# Shaping a helical minibinder for a uS5 acetyltransferase

The site on [ribosomal protein uS5]-alanine N-acetyltransferase from Pseudomonadota poses a mixed chemical problem. Its strands and loops expose aromatic and aliphatic side chains among polar groups, while a neighboring helical stretch mixes positive and negative charges. A binder has to accommodate both surfaces at once.

Target sequence: MNKDVIATARLQLRVLMPEHAAMLQEYLLTNRSHLAPWEPVRDEEFFSLEKCEERLLASSRLIDAGLAVHFAVCMDEKMIGICNFSNIVRGVFHACHLGYAIAEKQQGQGYMQEAVRAGIGHMFQQQGLHRVMANYVPENLRSAALLERLGFEKEGYAKSYLKINGVWRDHILTALVNVDN

Starting minibinder, 73 residues: NLIRKVFQVMFQFNNMGGDIEDLKELLEEMERVLKKVSKRADEGDELFEELEELLEVMADLLKDEIEEQEEEQ

Co-folded model of the target and the binder:
């Protein structure tokens, strides 16, 4: 039932299934304006219940194939953020990429750091990965500080890496290596 | 190099907006990259076999989203 739940001191990291689409929708709509500067441009249909259900179904396909682990960050049965591990490549890499976001009202409480640390622990210990990579736009000072506190090290600078809010943005490339694996 | 291009298209996939023209552009680039990856996988390179699997799933998801949007119009 909740076999993919990770509990922390204050939070639960949950893998959402398509039947949880309303929870995802509520999070996305509530935080739409707060997150928009950091995300690609979204049309109105993106936020519909049907599209949220479709994205969770697509997420389930990737997870079942072992190619991703997508966590909703929950507090008191309410989704307050995301902590996604994507692009899982094994073989000689044993690595993935981290993406995260948190509700505006929940910023400044250490919740994102708490969630990401637990998620990374899962990826290193249960998924057996060797490294987690994370990228951020240079202007995103909250991400820079968070990744530094978590021990991520800068590995590069990617020009015009992603189109965000209609504009191609540079990204700082960072990684965290599993010292136990 | 090819591995760098693979990671770039995968990052774009995970950060795509809903604009159908952007989705079509990404799918075209992903299919070009996938063709090169598949050639390396056919030559027995285990890393490219794993990259091929990931890219194939992503390309299928893009095709499904594009088809869905076209049907809604």
């Amino acid at each position: 039932m909740n076999k993919d739940v990770i509990a922390t001191a204050r939070l639960q990291l949950r893998v959402l299934m398509p039947e949880h689409a309303a929870m995802l929708q509520e999070y996305l709509l509530t935080n739409r304006s707060h997150l928009a500067p950091w995300e690609p441009v979204r049309d109105e249909e993106f936020f519909s219940l049907e599209k949220c259900e479709e994205r969770l179904l697509a997420s389930s396909r990737l997870i079942d194939a072992g190619l991703a682990v997508h966590f909703a960050v929950c507090m008191d049965e309410k989704m307050i953020g995301i902590c996604n591990f994507s692009n899982i490549v094994r073989g000689v890499f044993h690595a993935c990429h981290l993406g995260y976001a948190i509700a505006e009202k929940q910023q400044g409480q250490g919740y994102m750091q708490e969630a990401v640390r637990a998620g990374i622990g899962h990826m290193f210990q249960q998924q057996g990965l060797h490294r987690v990579m994370a990228n951020y736009v240079p202007e995103n000072l909250r991400s820079a500080a968070l990744l530094e506190r978590l021990g991520f090290e800068k590995e590069g600078y990617a020009k015009s890496y992603l189109k965000i809010n209609g504009v191609w943005r540079d990204h700082i490339l960072t990684a965290l290596v599993n010292v136990d694996n | 190099n090819l591995i760098r291009k693979v990671f770039q298209v995968m990052f774009q996939f995970n950060n795509m907006g809903g604009d159908i023209e952007d989705l079509k552009e990404l799918l075209e680039e992903m299919e070009r990259v996938l063709k090169k990856v598949s050639k390396r996988a056919d030559e027995g390179d285990e890393l490219f076999e794993e990259l091929e699997e990931l890219l194939e799933v992503m390309a299928d998801l893009l095709k499904d989203e594009i088809e869905e949007q076209e049907e809604e119009q």

All structures here are modelled, and every gain, loss or tie is a computed estimate rather than a measurement. Each mutant is made from, and compared with, the best design so far.

## E50W and L54I

The E50W, L54I mutant is computed to be neutral and is not kept. In binder helix 3, Trp50 still rests against target Arg90 but loses glutamate's hydrogen bonds to the Arg90 and Gly91 backbone. Binder Ile54 preserves leucine's contacts with target Leu67 and Asn87, so retained packing may explain the tie.

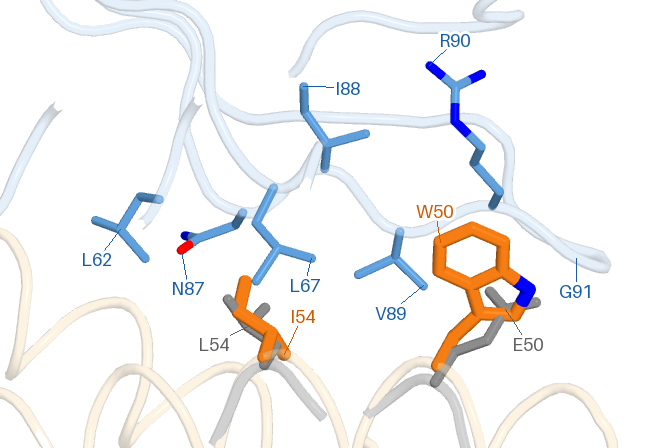
L54I and E50W near target Leu67, Asn87 and Arg90, with old side chains gray, new ones orange and target residues blue. Here and below, any dashes link polar atoms that lie close in one sampled model; the text counts only contacts that most of the models share.

## V57A, D64F and E68M

Together, V57A, D64F and E68M are predicted to diminish binding sharply, and are discarded. No reliable pose emerges. Shrinking binder Val57, which touches target Leu62 and Leu67, and removing binder Asp64's salt bridge to target Arg61 are both plausible costs.

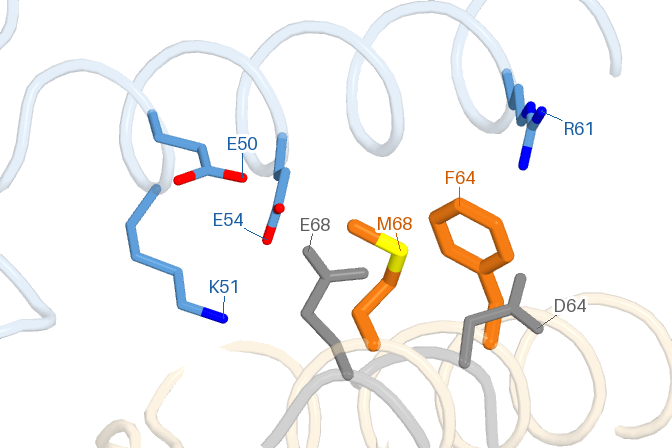
E68M and D64F with target Glu50, Lys51, Glu54 and Arg61.

## E50D

E50D leaves predicted binding about the same, so the starting design stays. The shorter aspartate only grazes target Val89, Arg90 and Gly91, again suggesting that the backbone hydrogen bonds are dispensable.

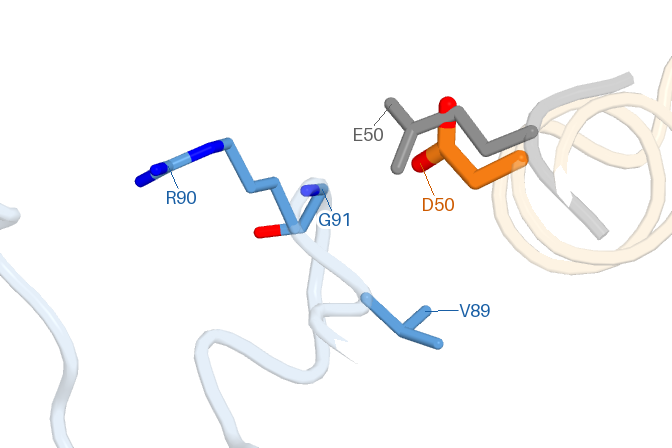
E50D beside target Val89, Arg90 and Gly91.

## E65M and E68R

The E65M, E68R mutant outperforms the start in silico and becomes the best design so far. Both original helix 3 glutamates lie near target Glu54. Now binder Met65 packs against it and Arg68 forms a salt bridge with it. Relieved repulsion probably outweighs losing Glu65's bridge to target Lys51 and placing Arg68 near target Arg61, though neither change is isolated.

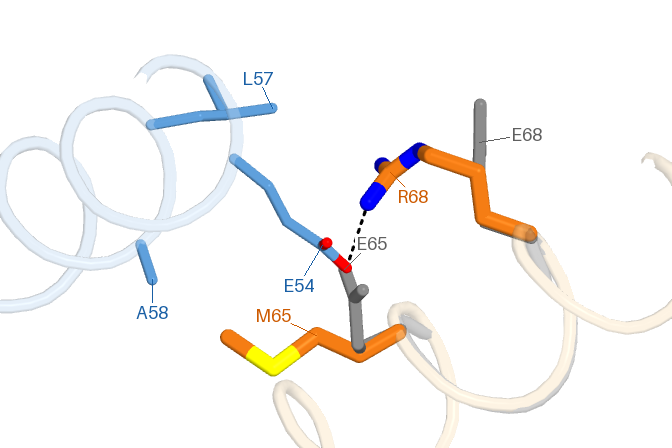
E68R and E65M with target Glu54, Leu57 and Ala58, the old binder overlaid on the new pose.

## G17I, G18I and L51Q

Combining G17I, G18I and L51Q is computed to be strongly unfavorable, and none is kept. The binder cannot be placed with confidence. Branched isoleucines may strain its glycine loop, while polar Gln51 may poorly replace leucine against target Val89.

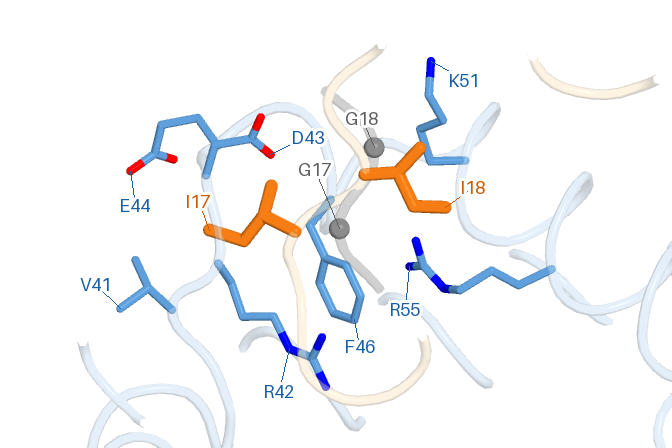
G17I and G18I overlaid on the earlier pose, near target Arg42, Asp43, Phe46 and Lys51.

## E72R

E72R underperforms in silico and is dropped. Near the binder's C-terminus, arginine turns repulsion with target Glu50 into a salt bridge but approaches positive target Lys51. That repulsion may matter, although the otherwise promising contacts do not clearly explain the loss.

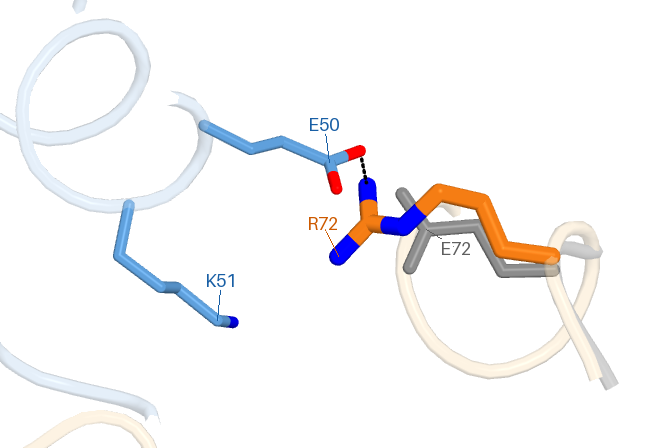
E72R beside target Glu50 and Lys51.

## F11Y

F11Y is predicted to boost binding and is carried forward. Either ring at this helix 1 position leans on target Leu162, and binder Gln8 loses its packing against target Tyr161. These contacts leave the gain unexplained.

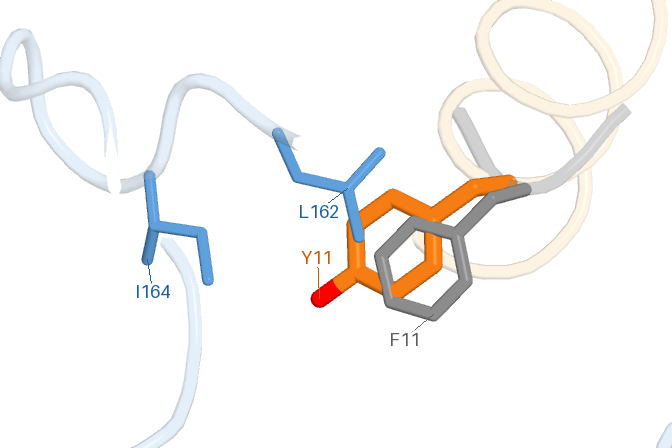
F11Y with target Leu162 and Ile164.

## G18W, L61D and M65R

The G18W, L61D, M65R mutant underperforms by a wide margin in silico and is set aside. Binder Trp18 gains contact with target Phe46 and Arg55. However, binder Asp61 largely gives up leucine's packing against target Ala58, Arg61 and Leu62, and binder Arg65 loses methionine's contact with target Glu54. Putting charge on a mostly nonpolar patch is a likely, but unisolated, cause.

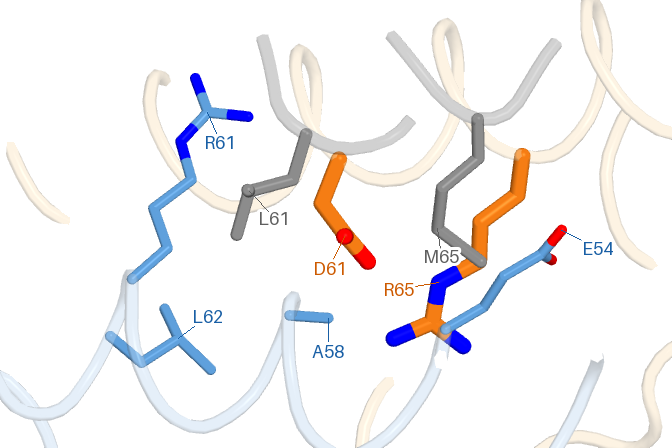
L61D and M65R facing target Glu54, Ala58, Arg61 and Leu62.

## R4I, F7Y and L47S

With R4I, F7Y and L47S, predicted binding diminishes, so all are dropped. Binder Ile4 loses arginine's contact with target Tyr161. Binder Tyr7 keeps target His97 but loses Phe93, which binder Ser47 still touches. Thinner packing on these aromatics may be responsible.

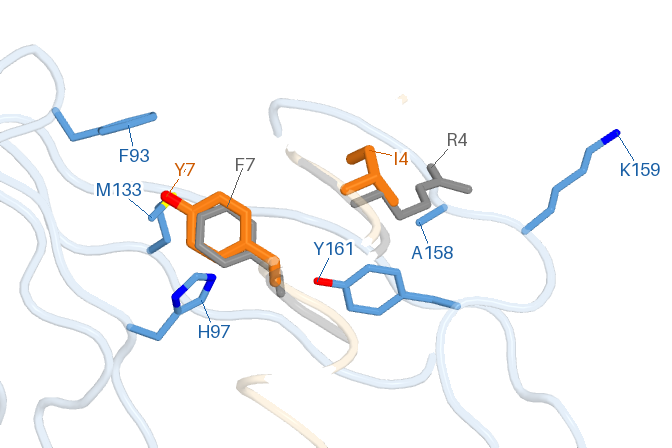
F7Y and R4I near target Phe93, His97, Met133 and Tyr161.

## Y11L, D64E and Q69E

The combination of Y11L, D64E and Q69E is computed to be favorable and becomes the best design so far. Binder Leu11 reaches target His97 and Tyr161 as well as Leu162, suggesting a better fit than tyrosine. In helix 3, Glu64 keeps the salt bridge to target Arg61, while binder Glu69 and Glu72 now pair with target Lys51, despite nearby Glu45. Packing, charge pairing or both could supply the gain.

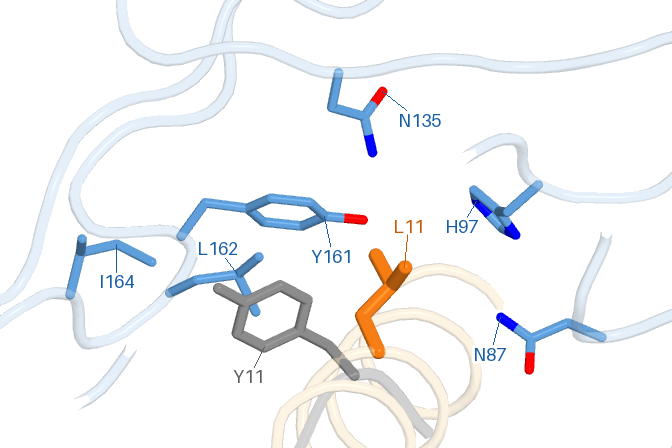
Y11L among target His97, Tyr161 and Leu162.

## Q8R, R40K and L54I

Q8R, R40K and L54I are jointly computed to be unfavorable and are not kept. Binder Arg8 touches target Tyr161 but loses glutamine's hydrogen bond to its backbone. Binder Ile54 keeps target Leu67 and trades Asn87 for Val89, while binder position 40 has no lasting target contact either way. L54I also appears in a neutral mutant, so the cause is uncertain.

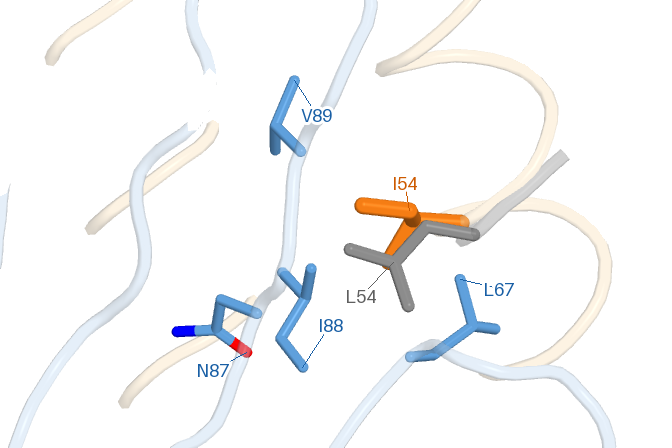
L54I with target Leu67, Asn87 and Val89.

## Q8R and Q12A

Pairing Q8R with Q12A gives a tie in silico, and neither is adopted. Binder Arg8 again keeps packing against target Tyr161 without the hydrogen bond. Binder Gln12 only brushes target Leu162 and Trp168, so alanine presumably sacrifices little.

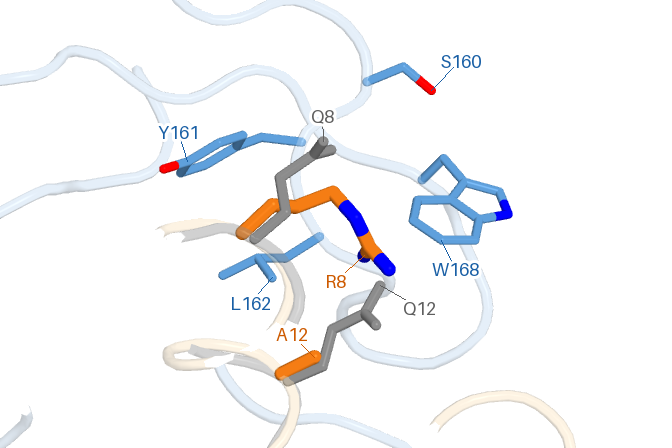
Q8R and Q12A near target Tyr161, Leu162 and Trp168.

## E53R and M58K

Predicted binding holds steady with E53R and M58K, which are not carried forward. Both helix 3 positions go from little or no contact to hydrogen bonding, Arg53 with the backbone of target Ala65 and Lys58 with target Asn87. Binder Asn14 loses its own bond to Asn87, perhaps cancelling the benefit.

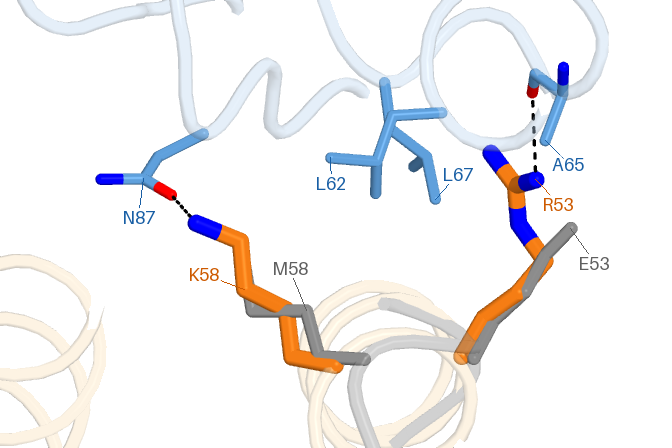
M58K and E53R with target Ala65, Leu67 and Asn87.

## N14D

N14D is predicted to diminish binding and is rejected. In binder helix 1, aspartate keeps the hydrogen bond to target Asn87 and adds another to Ser86. The cost of stripping water from a charged group without an opposite charge to meet it may exceed that gain.

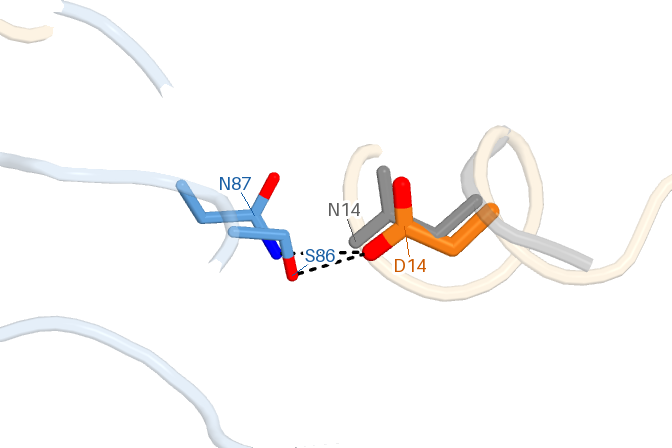
N14D beside target Ser86 and Asn87.

## Q8R

Alone, Q8R is computed to be neutral, and binder Gln8 stays. Arginine loses the backbone hydrogen bond and merely skims target Tyr161, Leu162 and Trp168. This suggests that the earlier loss with R40K and L54I does not come from Q8R by itself.

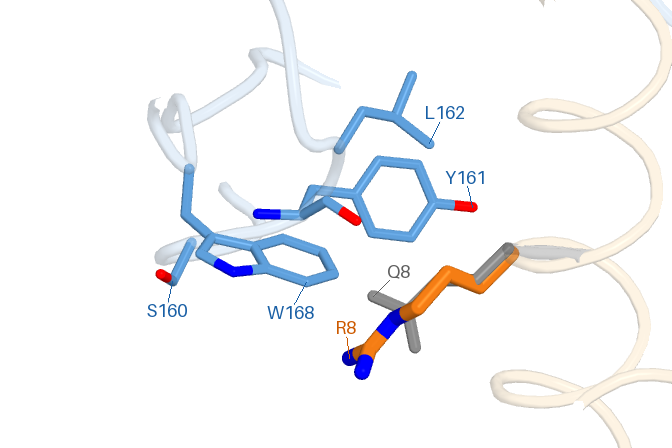
Q8R near target Tyr161, Leu162 and Trp168.

## F7Y, L11Y and M65I

The F7Y, L11Y, M65I mutant severely underperforms in silico and is discarded. Without a trustworthy pose, only the old contacts offer clues. Binder Phe7 nestles against target Phe93, His97 and Met133, with binder Leu11 alongside, so paired tyrosines might crowd this patch. An effect of M65I, at a lightly contacting position, cannot be excluded.

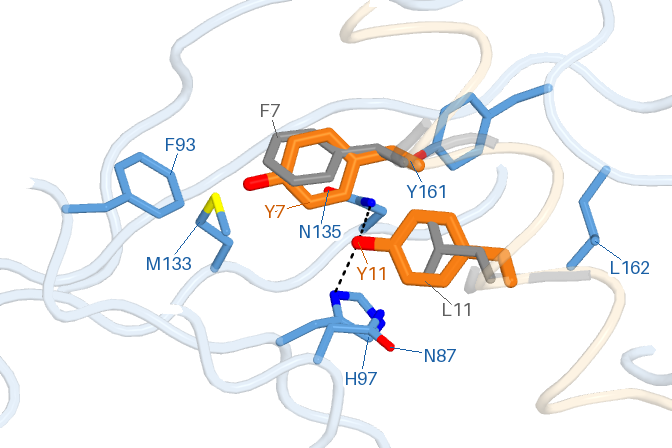
L11Y and F7Y with target Phe93, His97, Met133, Tyr161 and Leu162.

## Q8T, L47M and E69R

Q8T, L47M and E69R make no clear difference to predicted binding and are not kept. Binder Thr8 loses target Tyr161, while binder Met47 packs more closely against target Val92 and Phe93. Binder Arg69 bridges to target Glu54 instead of Lys51, which is now a like charge. These gains and losses may balance.

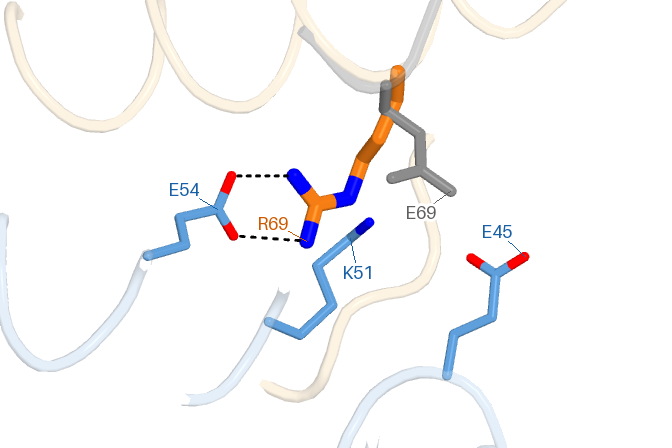
E69R among target Glu45, Lys51 and Glu54.

## The resulting design: F11L, D64E, E65M, E68R and Q69E

The overall best is the Y11L, D64E, Q69E mutant, which inherits E65M and E68R. It far outperforms the start in silico, with a confidently predicted interface.

Final sequence: NLIRKVFQVMLQFNNMGGDIEDLKELLEEMERVLKKVSKRADEGDELFEELEELLEVMADLLKEMIEREEEEQ

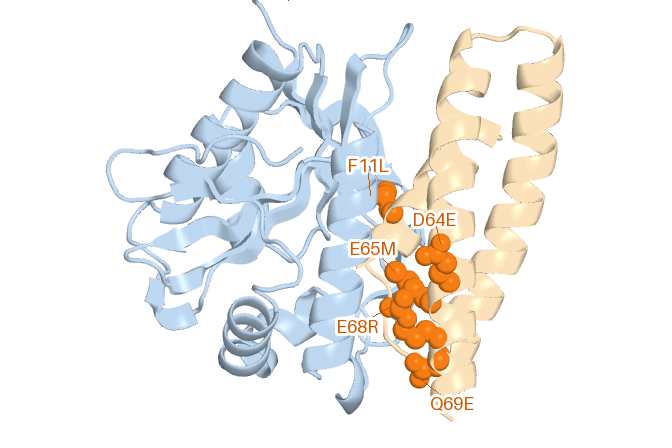
The final complex, with the target pale blue, the binder pale orange and side chains that differ from the start as orange spheres.

## What this target wants

On binder helix 1, the predictions favor nonpolar side chains: Phe7 against target Phe93, His97 and Met133, and binder Leu11 against target His97, Tyr161 and Leu162. Binder position 14 does better facing target Asn87 with a neutral amide than with an acid.

On helix 3, the favored design keeps hydrophobic Leu51, Leu54, Val57 and Leu61 over a target surface that includes Val89, Leu67, Leu62 and Ala58. Its charges match locally, with binder Glu64 meeting target Arg61, binder Arg68 meeting target Glu54, and binder Glu69 and Glu72 meeting target Lys51. Binder position 65 is uncharged, while positions 8, 12 and 50 appear tolerant.

The predictions argue against Asp14 and Arg72 in the binder. Less certainly, because the changes come in groups, they disfavor Tyr7, bulky residues in the glycine loop, a smaller or more polar hydrophobic stripe on helix 3, and acids clustered near target Glu54. An added hydrogen bond or salt bridge is not enough to ensure a predicted gain.